The starting design was a nanobody (VHH) of 121 residues directed at NrdH-redoxin from Gammaproteobacteria, and it met that target mainly through its three complementarity-determining regions (CDRs). Nothing was tested at the bench, so all structures and all changes in binding are computational predictions. Residues are numbered sequentially along each chain, without an antibody numbering scheme.

Target sequence: MKKLILVSLVILLYQKWGVIDSYFNPLPDYSQAHDGQVILYSTEWCGYCKKTRALLNENNIAFYEYDIEKSEEGNAQHKKLGGRGVPVLLINGEVIKGYNPTRILALANKL

Starting nanobody: QVQLVESGGGLVQAGGSLRLSCAASGFTKPVWRMEWYRQAPGKEREGVALIYASGHGTRYADSVKGRFTISRDNAKNTVYLQMNSLKPEDTAVYYCNVLTFDGGYDAEDYWGQGTQVTVSA

A model of the two together, with the target as the first chain:
Amino acid sequence: MKKLILVSLVILLYQKWGVIDSYFNPLPDYSQAHDGQVILYSTEWCGYCKKTRALLNENNIAFYEYDIEKSEEGNAQHKKLGGRGVPVLLINGEVIKGYNPTRILALANKL
Amino acid sequence: QVQLVESGGGLVQAGGSLRLSCAASGFTKPVWRMEWYRQAPGKEREGVALIYASGHGTRYADSVKGRFTISRDNAKNTVYLQMNSLKPEDTAVYYCNVLTFDGGYDAEDYWGQGTQVTVSA
């Protein structure tokens, strides 16, 4: 009985390790270097990056943009945040991967 | 059918040079980023160098800056790693990583099988 419960707890902790790790090792808040603005990680050619810029501009949301192909700092931050493609946004400490206008606006309105 | 063909590994004395190649073929989306990773016995896999299709953003791990050079031939979808002034601590299995991305929602990465580099003292 106690050994089965222990094994079950170990399995549960292993499955929940990502959540536990993020609590003790939070992702960096790179927005602090940019007055708490939305950060956009992008490229010049990316179609959804263009849509994201348009969304932010149309809603008068200030943002700082890194071109991850040209900026060493932007490339490093994008990888650290778990980015693979673009766009990636950092808004109020939360990472959005891809073009998600509903979530982008929801998070940006809390700033 | 996606294929990554790595070559150029081997045994070399400290101070020597090797050139790794990774030829990528069979992709339906553009090859955007190509990277070299390495993993020494008992250690975590680490990034060594990367290059984007634009030719911008060549990046190197601090431990290899000034000794290693990444380059690519976009017409052949081939990435090269020129490794100079090799040290015993460079001994590892070197992996090619290819990231495809066309600006859509999905980026997909693919891994080579690895090539052994051994640097003797």

In CDR1, W32 lay against the target's W45, I68 and V86 and hydrogen-bonded to its E69. The nanobody's E35 formed a salt bridge with the target's K79, which also had the like charge of the nanobody's R33 nearby. CDR2, through Y52, S54, H56, G57 and R59, covered the target from the E69 loop to the helix bearing E72 and N75. In CDR3, F101 rested on the target's W45, G85 and V86, and Y105 on its Y48 and Y99, while L99, A107 and D109 gathered around its R84. Each round mutated the incumbent, the best design up to that point.

The first round changed G to P at position 103, and the modelled interaction became much weaker. This CDR3 glycine had only grazed the target's W45, C46 and Y48, yet the variant could not be placed with confidence. Proline restricts the backbone and removes its amide hydrogen, which the starting loop may have accommodated poorly. The starting design remained the incumbent.

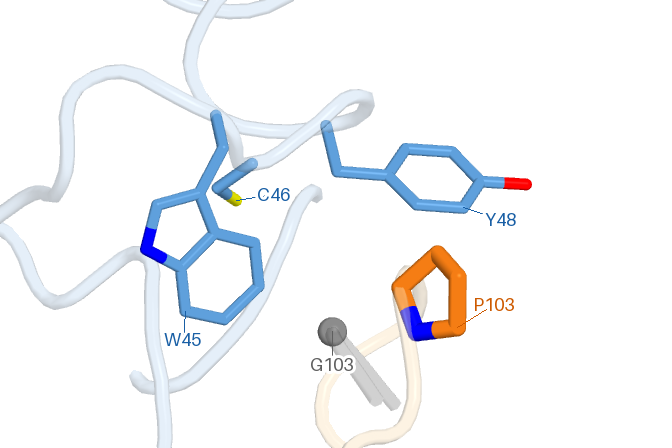
G to P at position 103 beside the target's W45, C46 and Y48, with the old side chain in gray, the new one in orange and target residues in blue. Here and below, any dashes link polar atoms that lie close in one sampled model; the text follows the consensus of the predictions, so the two can differ.

Round 2, D to S at position 102, was predicted to weaken binding and was discarded. The aspartate had made only marginal contact with the target's W45, and the serine variant had no reliable pose. So little contact does not explain the loss, though the aspartate may have helped to shape CDR3.

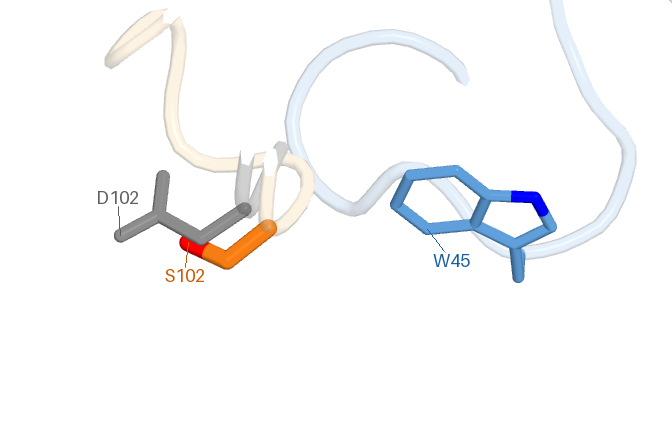
D to S at position 102, near the target's W45.

Round 3 combined G to K at position 103 with Y to F at position 105, for a large predicted loss. A long cationic side chain was introduced by the target's W45, C46 and Y48, and the ring that had leaned on its Y48 and Y99 lost a hydroxyl. No dependable pose emerged, and this round alone could not apportion the blame. Neither mutation was kept.

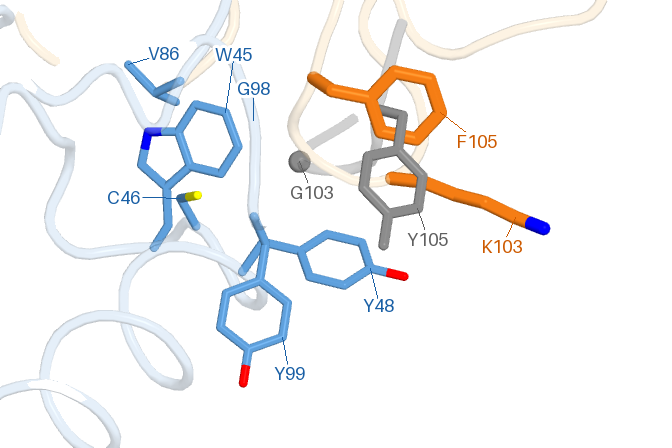
G to K at position 103 and Y to F at position 105, with the target's W45, C46, Y48, V86, G98 and Y99.

With G to S at position 103 and D to N at position 109 in round 4, the modelled interface deteriorated sharply. Asparagine lacks the charge with which D109 had paired with the target's R84, and even serine has less backbone freedom than glycine. Either could have mattered, but the variant's placement was too uncertain to tell, and it was dropped.

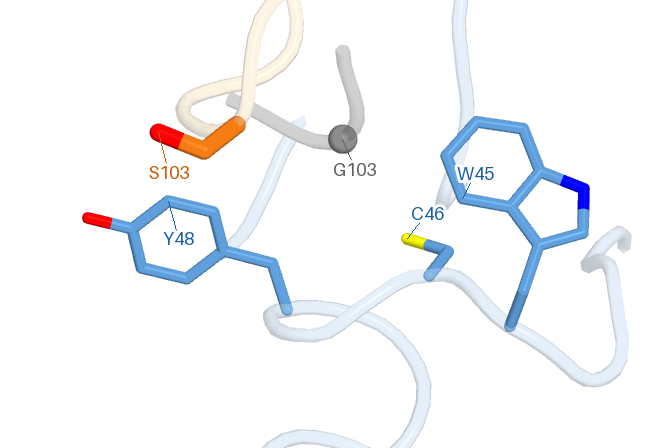
G to S at position 103 near the target's W45, C46 and Y48, with the variant laid onto the earlier design's pose.

Round 5 paired L to D at position 99 with G to R at position 103, and the predicted effect was strongly negative. The leucine had rested against the target's R84. An aspartate might in principle have paired with that arginine, but no trustworthy pose was found. Every variant so far that replaced G103 had fared badly, hinting at a sensitive point in the starting loop, and the incumbent stood.

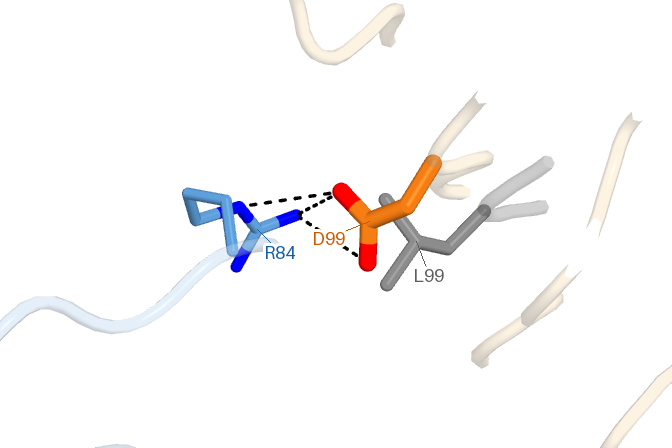
L to D at position 99, beside the target's R84.

In round 6, L to E at position 50 made the modelled interaction stronger. The leucine, in CDR2, had scarcely reached the target's N75 and K79, whereas the glutamate formed a salt bridge with K79. The nanobody's Y52 also gained contact with the target's I68. An acid probably suited this polar helix face better than a hydrocarbon, especially with the nanobody's own R33 close to the lysine. This variant became the incumbent.

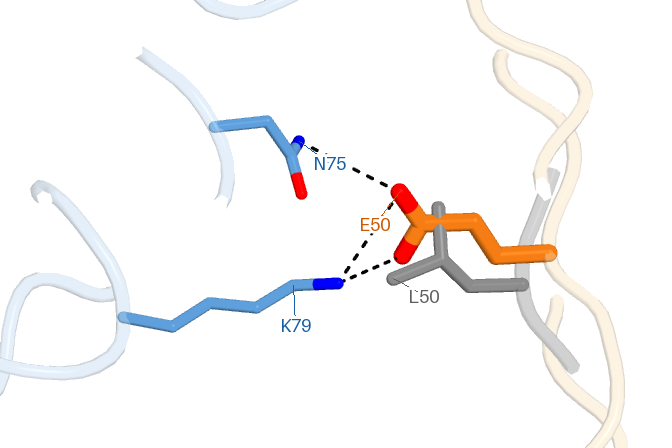
L to E at position 50, with the target's N75 and K79.

Round 7 tested Y to F at position 105 alone, and predicted binding was essentially unchanged. In the incumbent the tyrosine lay against the target's G98, while the phenylalanine merely brushed its Y48. The hydroxyl apparently contributed little, and the mutation was not adopted.

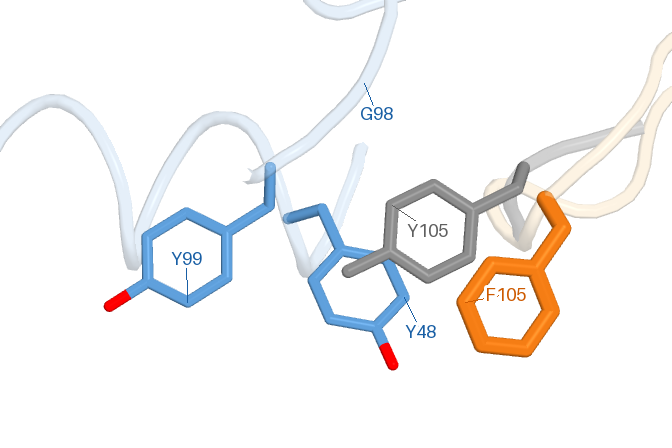
Y to F at position 105, with the target's Y48, G98 and Y99.

L to M at position 99, in round 8, had a neutral predicted effect. Methionine settled against the target's R84, which the leucine by now hardly reached, but the nanobody's W32 lost contact with the target's V86. The two changes may have offset each other, and leucine stayed.

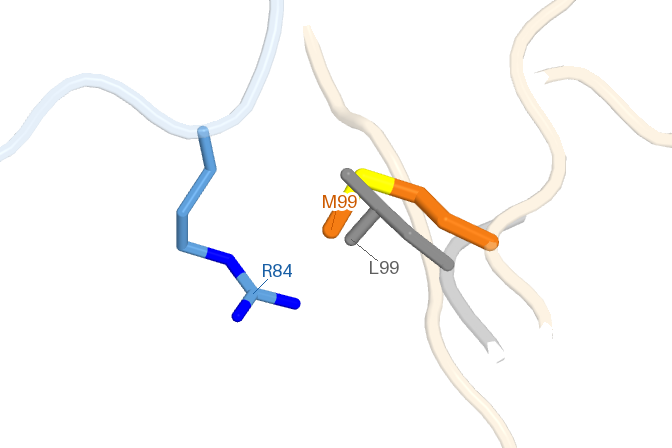
L to M at position 99, next to the target's R84.

Round 9 changed Y to T at position 105, leaving the modelled interaction about as strong as before. The tyrosine's contact with the target's G98 disappeared, and the smaller threonine found no lasting partner. The ring therefore seemed to carry little of the interface in this design, which remained the incumbent.

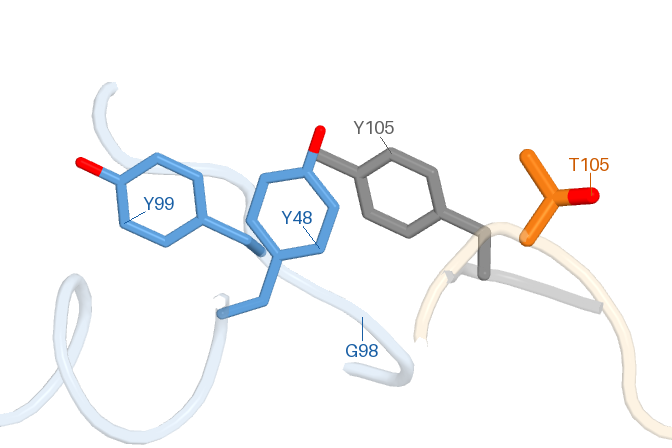
Y to T at position 105, with the target's Y48, G98 and Y99.

Round 10, Y to D at position 52, was predicted to weaken binding severely. The tyrosine had lain against the target's I68 and E69 and hydrogen-bonded to its N75, and without it no convincing pose was obtained. Aspartate removed the aromatic surface and would have brought negative charge near E69, both plausible causes. Y52 was retained.

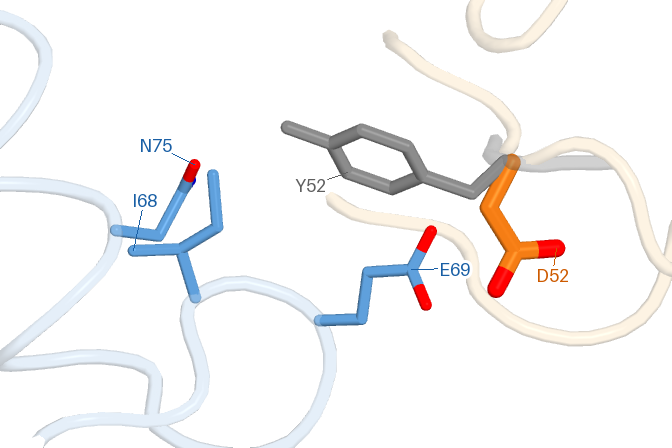
Y to D at position 52, with the target's I68, E69 and N75.

Round 11 introduced G to Y at position 104, and the modelled interface improved. Where glycine had only skimmed the target's Y48 and V86, tyrosine lay against its G47 and Y48. The nanobody's G103 also formed backbone-to-backbone hydrogen bonds with those two residues, and F101 reached the target's C46. The ring seems to have both added contact surface and seated the neighbouring backbone. The mutation joined E50 in a new incumbent.

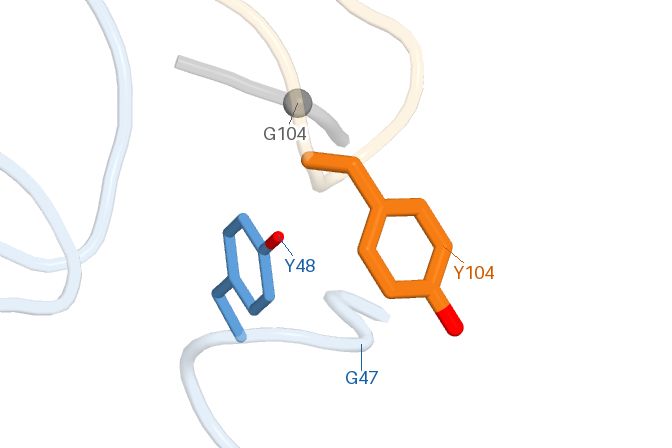
G to Y at position 104, beside the target's G47 and Y48.

D to E at position 109, in round 12, brought neither a predicted gain nor a loss. The longer acid gave up the salt bridge with the target's R84 and kept only faint contact, suggesting that this ion pair was dispensable. Aspartate was left in place.

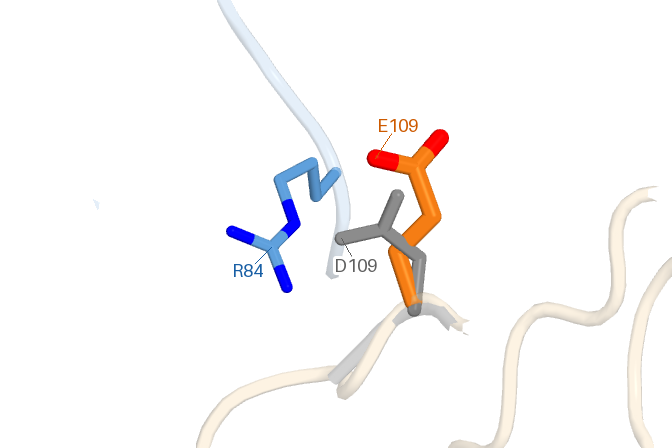
D to E at position 109, near the target's R84.

Round 13 combined L to M at position 99 with Y to F at position 105, and the modelled interaction held level. Methionine again made fuller contact with the target's R84, while neither ring at 105 engaged the target consistently. The nanobody's W32 lost the target's V86, and E50 lost a hydrogen bond that it made to the target's N75 in the incumbent. The pair was not carried forward.

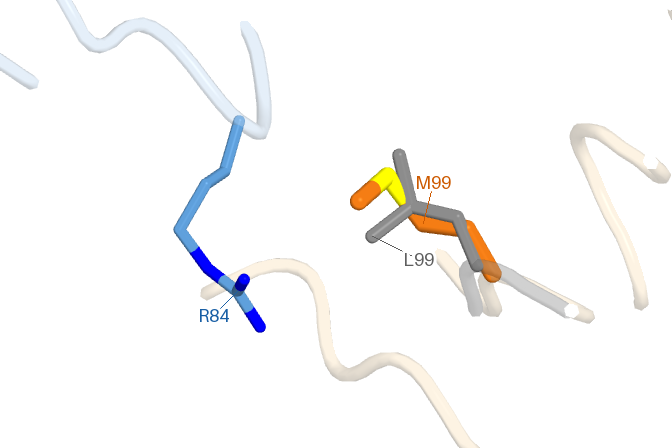
L to M at position 99, with the target's R84.

In round 14, E to L at position 50 and G to W at position 103 together produced a large predicted loss. The first removed the acid that bound the target's N75 and K79, undoing an earlier gain. The second put the bulkiest side chain where the backbone had been hydrogen-bonded to the target's G47 and Y48. With no credible pose, their shares could not be separated, and both were rejected.

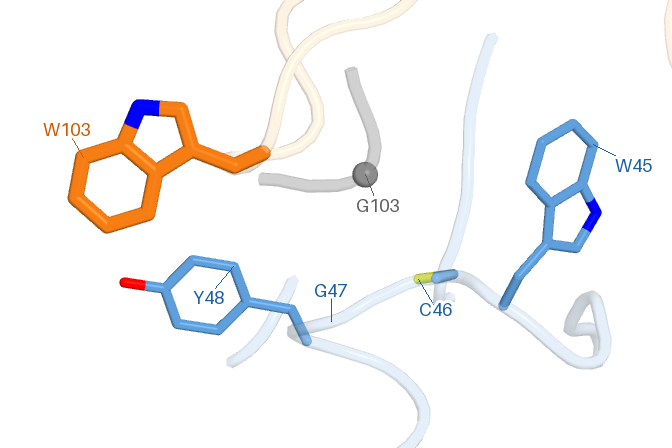
G to W at position 103, with the target's W45, C46, G47 and Y48.

Round 15 changed E to I at position 50, and the predicted effect was negative. Isoleucine could form neither the hydrogen bond to the target's N75 nor the salt bridge to its K79, and hardly met either residue. The nanobody's Y52, R59 and Y104 lost interactions with the target's I68, E72 and G47, respectively, and new contacts from Y105 to the target's K97 and G98 evidently did not compensate. Glutamate was kept.

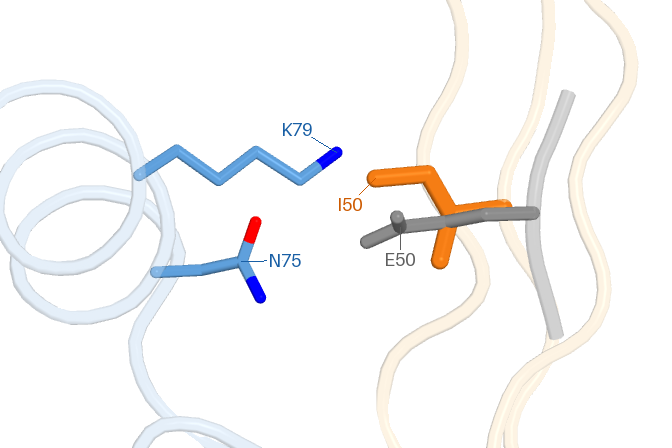
E to I at position 50, with the target's N75 and K79.

Round 16 brought together G to P at position 103 and Y to F at position 105, and was predicted to strengthen binding. Proline exchanged the glycine's backbone hydrogen bonds for direct packing against the target's Y48, to which Y104 now hydrogen-bonded. Position 105, previously without a stable partner, placed its phenylalanine among the target's R84, G85, V86, V88, K97 and G98. In CDR2, E50 lost its hydrogen bond to the target's N75, and H56 and G57 lost their hold on its E69.

Proline had been very costly in the starting design, and phenylalanine neutral in earlier incumbents, so the gain appeared to depend on context. Perhaps, with Y104 present, proline set the loop in a shape that directed the ring onto this largely nonpolar patch. Neither mutation was tested alone on this incumbent, and both were carried forward.

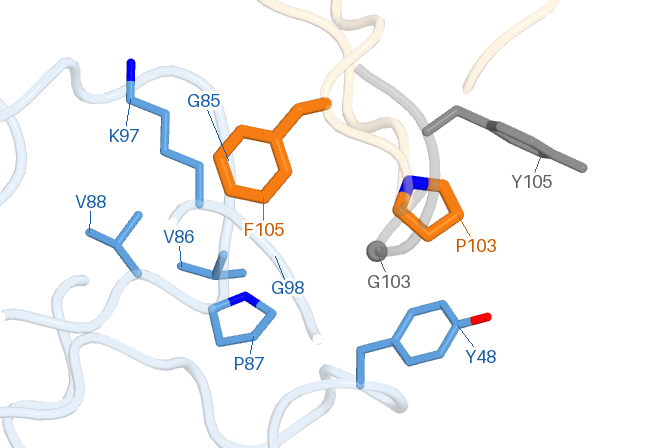
G to P at position 103 and Y to F at position 105, with the target's Y48, G85, V86, P87, V88, K97 and G98, and the old binder laid onto the new pose.

In round 17, E to R at position 50 made the modelled interaction far weaker. Arginine formed a salt bridge with the target's E72 and a hydrogen bond with its N75, but replaced the attraction to K79 with a like charge. Although the nanobody's E35 paired with K79 instead, R59 lost its contacts with the target's N75 and the backbone of E69. Repulsion and the disturbance of R59 probably outweighed the new bonds, and the incumbent was retained.

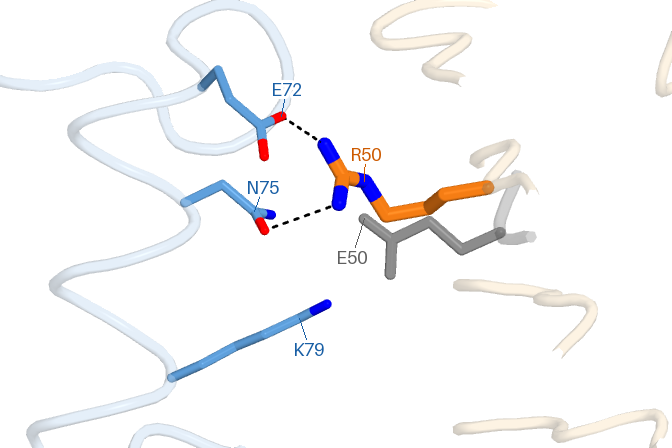
E to R at position 50, with the target's E72, N75 and K79.

The best design was thus that of round 16, carrying L to E at position 50, G to P at position 103, G to Y at position 104 and Y to F at position 105. Its modelled interaction was much stronger than that of the starting design, although the interface was predicted with only moderate confidence.

Final nanobody: QVQLVESGGGLVQAGGSLRLSCAASGFTKPVWRMEWYRQAPGKEREGVAEIYASGHGTRYADSVKGRFTISRDNAKNTVYLQMNSLKPEDTAVYYCNVLTFDPYFDAEDYWGQGTQVTVSA

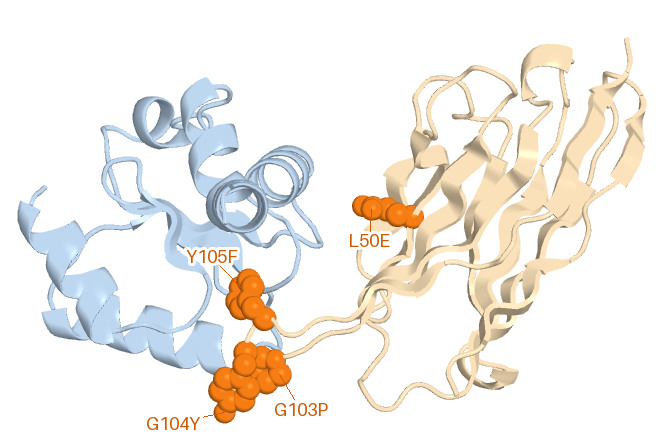
The whole final complex, with the target in pale blue, the nanobody in pale orange and the side chains that differ from the start as orange spheres.

Taken together, the predictions favored an acid at nanobody position 50, facing the target's K79, and a tyrosine at 52, spanning its I68, E69 and N75. In CDR3 they favored an aromatic residue at 104 against the target's Y48 and, in that setting, proline at 103 together with phenylalanine at 105, the latter covering the patch around the target's V86, V88 and G98. The nanobody's W32 and F101 supplied aromatic contact with the target's W45 and V86, while S54 and R59 supplied polar partners for its E69 and E72, although none of these four was varied. Conservative changes at 99 and 109 offered no predicted advantage. The predictions argued against a hydrophobic or positive residue at 50, aspartate at 52, serine in place of D102, and replacing G103 without the accompanying changes at 104 and 105.